Scientist: The target is a bacterial HEPN domain-containing protein: MIPLVELDKIARARLEDAETLFAAGRFDGATYVCGYAVEVALKARICRTLNWPEFPSTGVEFQAYRSFQTHELDVLLRLSGQEPRVKENHFTLWNAVANWKAESRYNVIGTAQPGNSGAMIQATEALLAVL

The starting design is a 92-residue minibinder: KKLKRKVDKLGATEFKIEDDDDDDDDEKFVKVFKIENGVLVIYHDPSKGEQEFEIYDISDEDELEKLYNKIKKFSGSEDIADEIIDFIKSLQ

How does it sit?

Colleague: Its strands lie against target helices and loops. Binder D8, L10, K31, F33 and I42 surround target Y65, while binder Q51 hydrogen-bonds to the neighboring backbone and F53 rests against target S67, V75, R78 and L79. Every structure and outcome here is computed, with no laboratory measurement behind it.

Scientist: Each trial mutates the template, the best binder so far. The first is E52D, on strand 5, where E52 grazes target S67. Is it predicted to be worth pursuing?

Colleague: Not for binding, which is essentially unchanged. The shorter acid still grazes S67, so its length probably matters little.

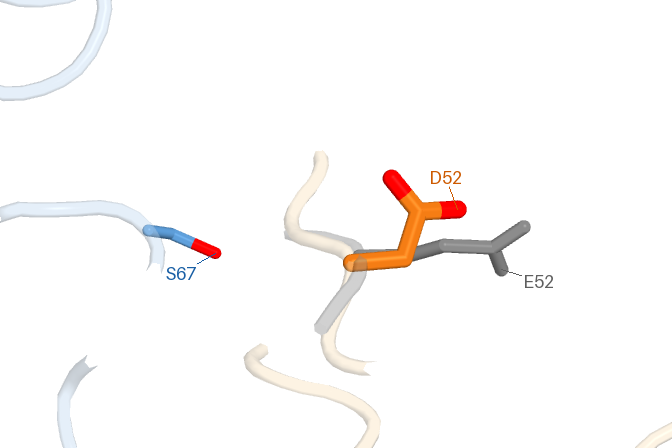
E52D beside target S67, with the old side chain gray, the new one orange and target residues blue. The close-ups each come from a single predicted structure, whose polar contacts are dashed; the description keeps to bonds found in a majority of the models.

Scientist: Next come I35L, E50D and F53N. I35 touches target T49, E50 brushes target R66, and F53 covers the target's V75 and L79 patch. Are they expected to enhance or reduce affinity?

Colleague: To reduce it greatly. No reliable binding pose emerges. Small, polar asparagine may cover that patch poorly, though any of these mutations could contribute.

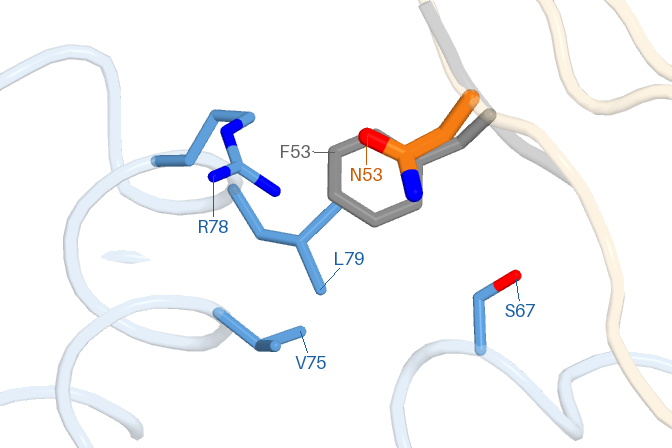
F53N with target S67, V75, R78 and L79.

Scientist: Now D8Y, K31Y and F53Y. D8 and K31 hydrogen-bond to target Y65, and F53 occupies its patch. Is predicted binding better?

Colleague: No, far worse, with no dependable placement. Tyrosines might crowd Y65 or push a hydroxyl into nonpolar surroundings.

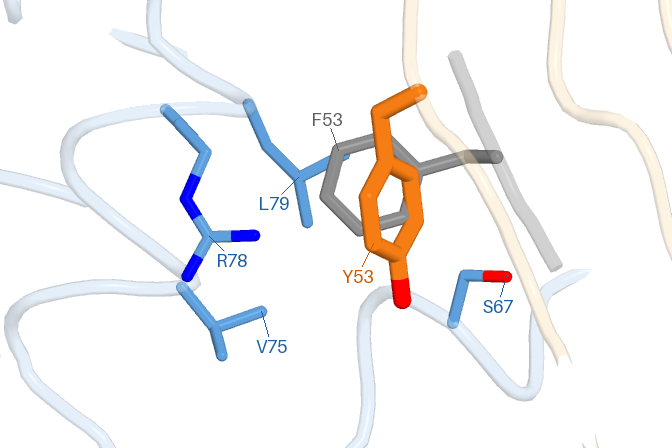
F53Y with target S67, V75, R78 and L79.

Scientist: Would F53M alone, replacing the ring against target V75 and L79, be a predicted step backward?

Colleague: Yes, a large one, and the docking becomes uncertain. Methionine is hydrophobic too, so the ring's broad, rigid shape probably matters.

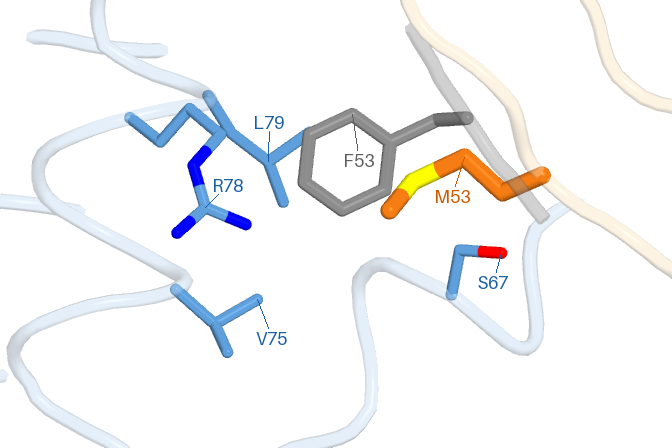
F53M with target S67, V75, R78 and L79.

Scientist: Take L10F, D23N and I85M. L10, in a loop, touches target M1, W52 and Y65; the others make no steady contact. Is this variant worth pursuing?

Colleague: Yes, predicted binding is far better, and it becomes the template. F10 keeps those neighbors, reaches target P56 and gains a backbone hydrogen bond to W52, although binder K31 loses its bond to Y65. The ring plausibly fills this aromatic corner better, but its effect isn't isolated.

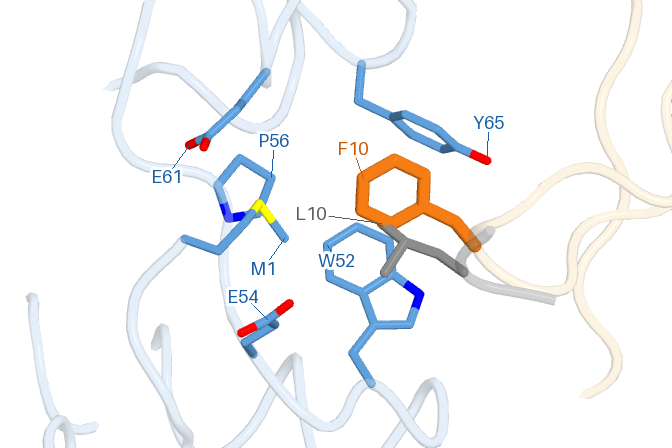
L10F among target M1, W52, P56 and Y65.

Scientist: What about F10V, L40M and E52K? F10 fills that corner, L40 on strand 4 touches target L50 and L79, and E52 skims target S67. Should we expect higher or lower affinity?

Colleague: Much lower. V10 touches only target W52 and loses the backbone bond. M40 and K52 keep their contacts and binder K31 regains its bond to target Y65, so the small valine is the likeliest cause.

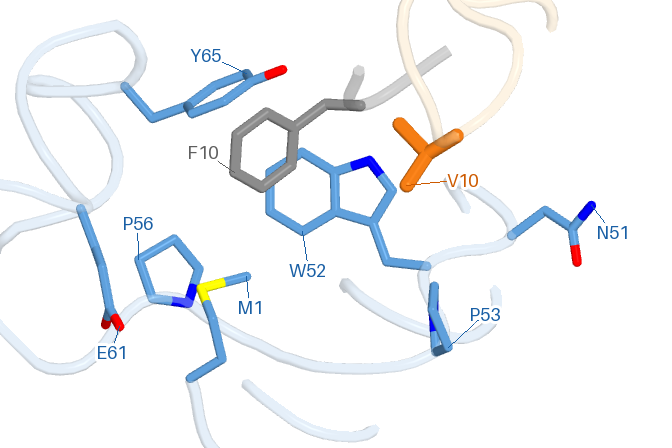
F10V with target M1, W52, P56 and Y65.

Scientist: Q51, on strand 5, hydrogen-bonds to the backbone of target A64, R66 and S67. Is Q51V predicted to bind better?

Colleague: No, far worse, without a convincing pose. Valine's side chain cannot hydrogen-bond, which probably removes an anchor.

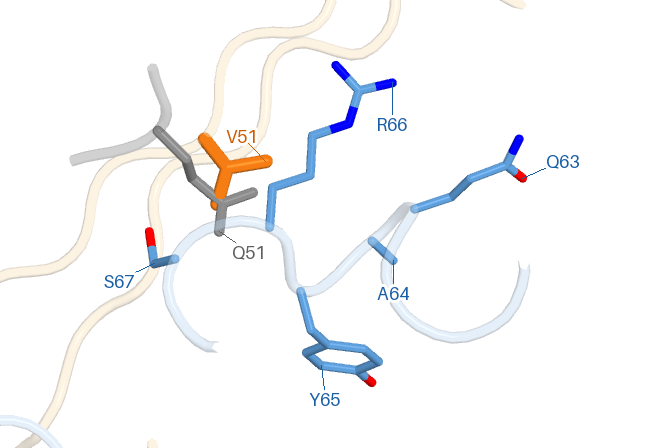
Q51V beside target A64, Y65, R66 and S67.

Scientist: Would Q51N, another amide facing that same target backbone, be a step backward?

Colleague: Yes, predicted binding worsens sharply and no placement is trustworthy. Asparagine is one carbon shorter, suggesting that the amide also needs glutamine's reach.

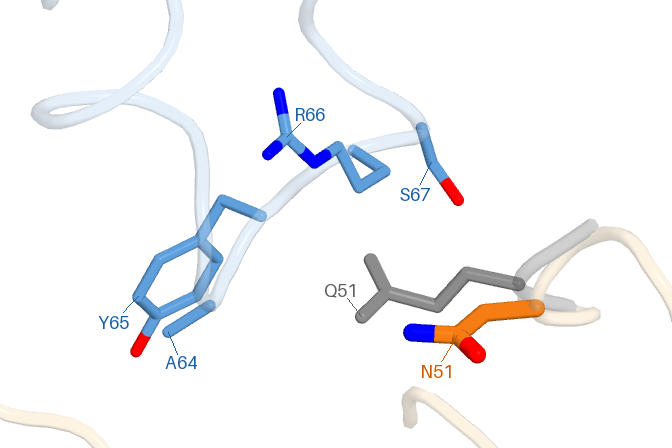
Q51N beside target A64, Y65, R66 and S67.

Scientist: Consider D8E, I42V and E52H. D8 hydrogen-bonds to target Y65, I42 touches target Y65 and F68, and E52 skims target S67. Is this worth pursuing?

Colleague: No, predicted binding is far worse and the pose is unresolved. A longer acid and a smaller hydrophobe might both disturb the fit around Y65, but their effects can't be separated from the histidine's.

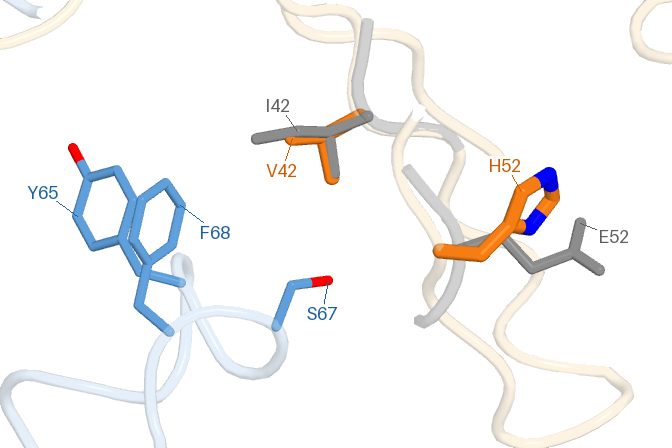
I42V and E52H with target Y65, S67 and F68.

Scientist: Next are K31N, G49D and I55V. K31, on strand 3, leans against target Y65, G49 now has no steady contact, and I55 brushes target R78 and G81. Are they expected to enhance or reduce affinity?

Colleague: To enhance it, giving a new template. N31 hydrogen-bonds to Y65, D49 makes no steady contact, and V55 brushes only R78. Binder F10 loses target M1, and binder I42 loses target F68. The short amide may suit Y65 well, though the gain belongs to the whole set.

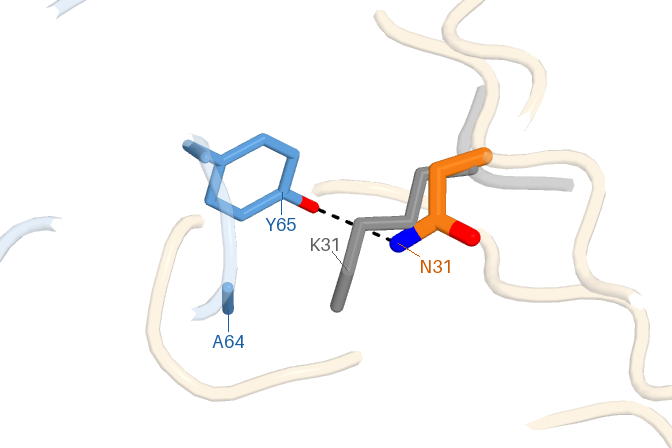
K31N beside target A64 and Y65.

Scientist: Now F10M, I42Y and F53I. F10 touches target W52, P56 and Y65, I42 touches Y65, and F53 covers target V75 and L79. Does the modelled binder hold on better?

Colleague: No, far worse, with no settled pose. Losing both phenylalanine rings may leave gaps, and tyrosine may be too bulky at 42.

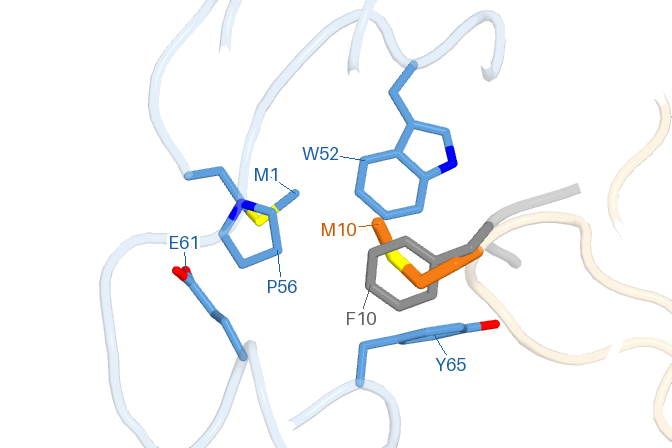
F10M with target W52, P56 and Y65.

Scientist: Would I42L alone, at that contact with target Y65, be a step backward?

Colleague: No, a predicted step forward, and it becomes the template. L42 still touches Y65, while binder F10 now reaches target Q63 and binder F53 gains a backbone hydrogen bond to target R78. Moving the side chain's branch point may let the whole sheet settle more snugly.

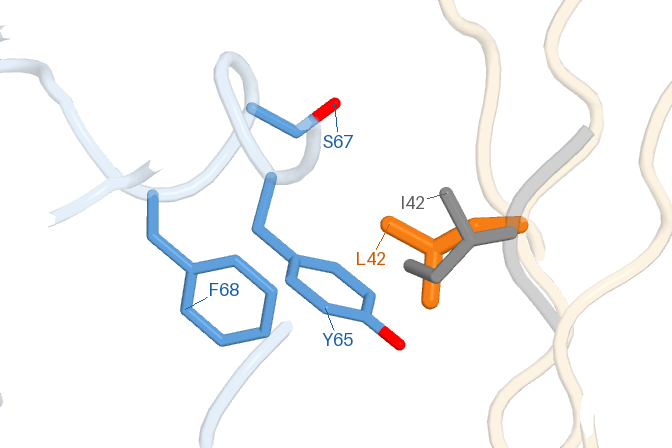
I42L with target Y65, S67 and F68.

Scientist: Then N31K, F33K and F53M. N31 hydrogen-bonds to target Y65, F33 on strand 3 lies against target L50, W52 and Y65, and F53 holds its patch. Is this worth pursuing?

Colleague: No, predicted binding is far worse, with no credible docking. F53M was already damaging alone, and K33 would put a charge in a hydrophobic cluster.

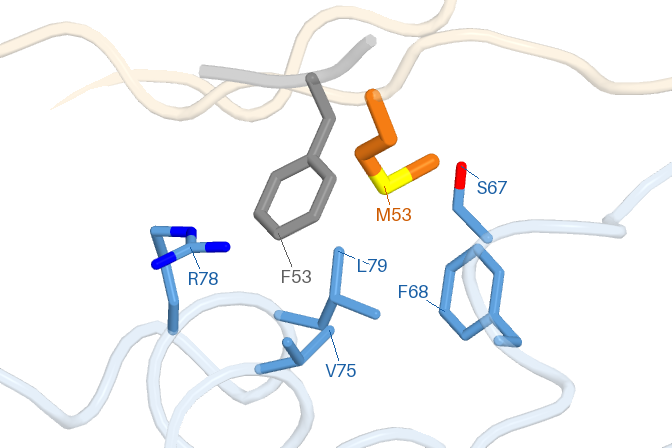
F53M with target S67, F68, V75, R78 and L79.

Scientist: How about F10L, N31F and F53Q? F10 touches target W52, P56, Q63 and Y65, N31 bonds to Y65, and F53 spans target S67, V75, R78 and L79. Is affinity expected to rise or fall?

Colleague: To fall, though a pose survives. L10 loses P56, and F31 trades the hydrogen bond for packing against target A64 and Y65. Q53 hydrogen-bonds to S67 and keeps L79, but loses V75 and R78. Binder A12 and E14 gain contacts with Y65, apparently too little to compensate.

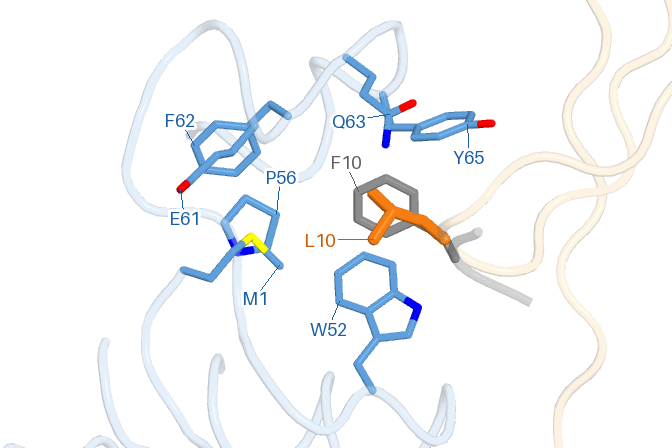
F10L with target W52, P56, Q63 and Y65.

Scientist: Next, F33Y, L42Q and Q51R. F33 and L42 flank target Y65, and Q51 bonds to the target backbone. Is predicted binding better?

Colleague: No, far worse, and the placement is unreliable. Polar groups enter nonpolar contacts, and arginine probably cannot reproduce glutamine's bonding pattern.

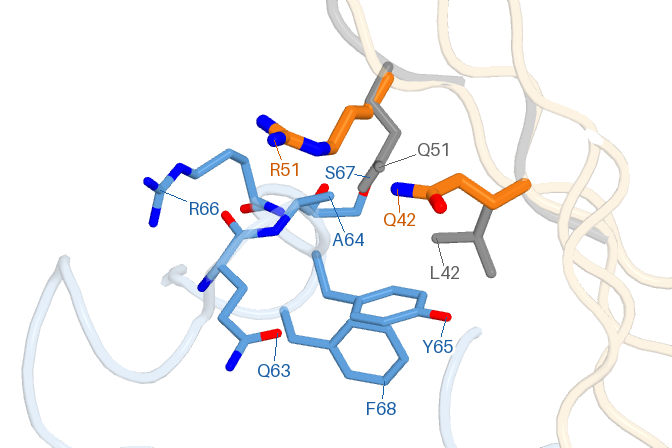
Q51R and L42Q, overlaid on the earlier design's pose, with target A64, Y65, R66, S67 and F68.

Scientist: Take A12M, L40M and Q51K. A12 grazes target Y65, L40 touches target L50 and L79, and Q51 bonds to the target backbone. Would that be a step backward?

Colleague: Yes, a large predicted one, leaving no clear pose. L40M kept its contacts earlier, so suspicion falls more on lysine, which cannot accept hydrogen bonds as glutamine does. A12M may contribute too.

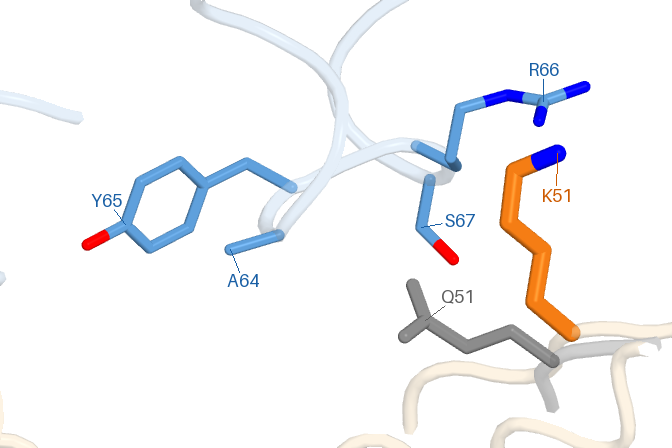
Q51K beside target A64, Y65, R66 and S67.

Scientist: Now D8E, F33A and I35L. D8 bonds to target Y65, F33 meets target L50, W52 and Y65, and I35 touches target T49. Is this worth pursuing?

Colleague: No, predicted binding is far worse and the docking is doubtful. Alanine probably leaves a cavity where the ring was, although none of these mutations is tested alone.

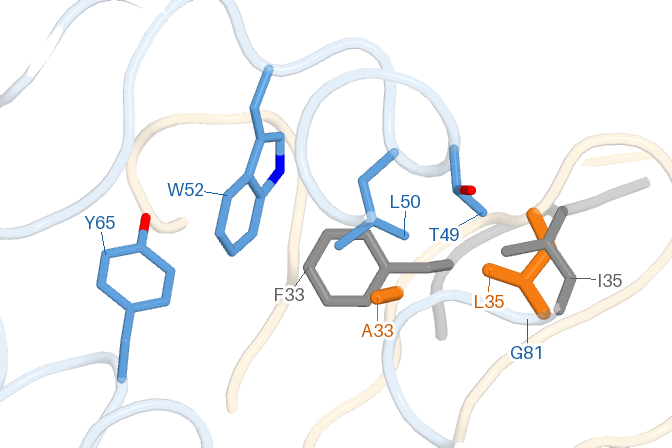
F33A and I35L with target T49, L50, W52 and Y65.

Scientist: Consider F10I, L42F and Q51W. F10 sits by target W52 and P56, L42 against target Y65, and Q51 along the target backbone. Are they expected to enhance or reduce affinity?

Colleague: To reduce it greatly, with no dependable pose. Isoleucine may underfill the corner, while the new rings may crowd Y65 and displace the backbone bonds.

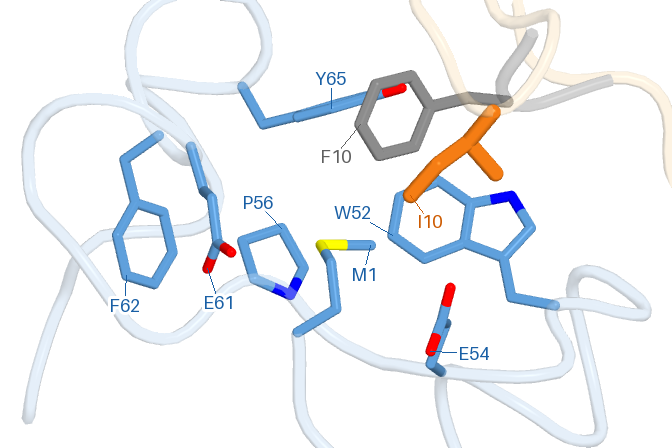
F10I with target W52, P56 and Y65.

Scientist: Which design is best overall?

Colleague: The template carrying L10F, D23N, K31N, I42L, G49D, I55V and I85M. It has a confidently modelled interface and far better predicted binding than the start. Its sequence is: KKLKRKVDKFGATEFKIEDDDDNDDDEKFVNVFKIENGVLVLYHDPSKDEQEFEVYDISDEDELEKLYNKIKKFSGSEDIADEIMDFIKSLQ

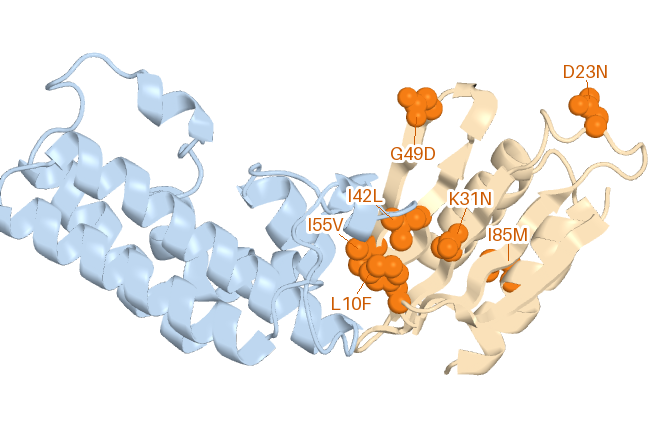
The final complex, with the target pale blue, the binder pale orange and side chains that differ from the start as orange spheres.

Scientist: So what does this target want?

Colleague: The predictions favor enclosing target Y65, with binder D8 and N31 supplying hydrogen bonds and F10, F33 and L42 supplying nonpolar surface. F10 also covers target W52 and P56, while binder I35 and L40 meet target T49, L50 and L79. On strand 5, they favor glutamine at 51 for the backbone of target A64, R66 and S67, and phenylalanine at 53 for target V75, R78 and L79.

The clearest evidence comes from single mutations: keep Q51 and F53, and prefer leucine to isoleucine at 42. Combined mutations suggest avoiding smaller side chains at 10, replacements for F33, and aromatic or polar residues at 42. Above all, avoid shortening Q51 or removing its amide.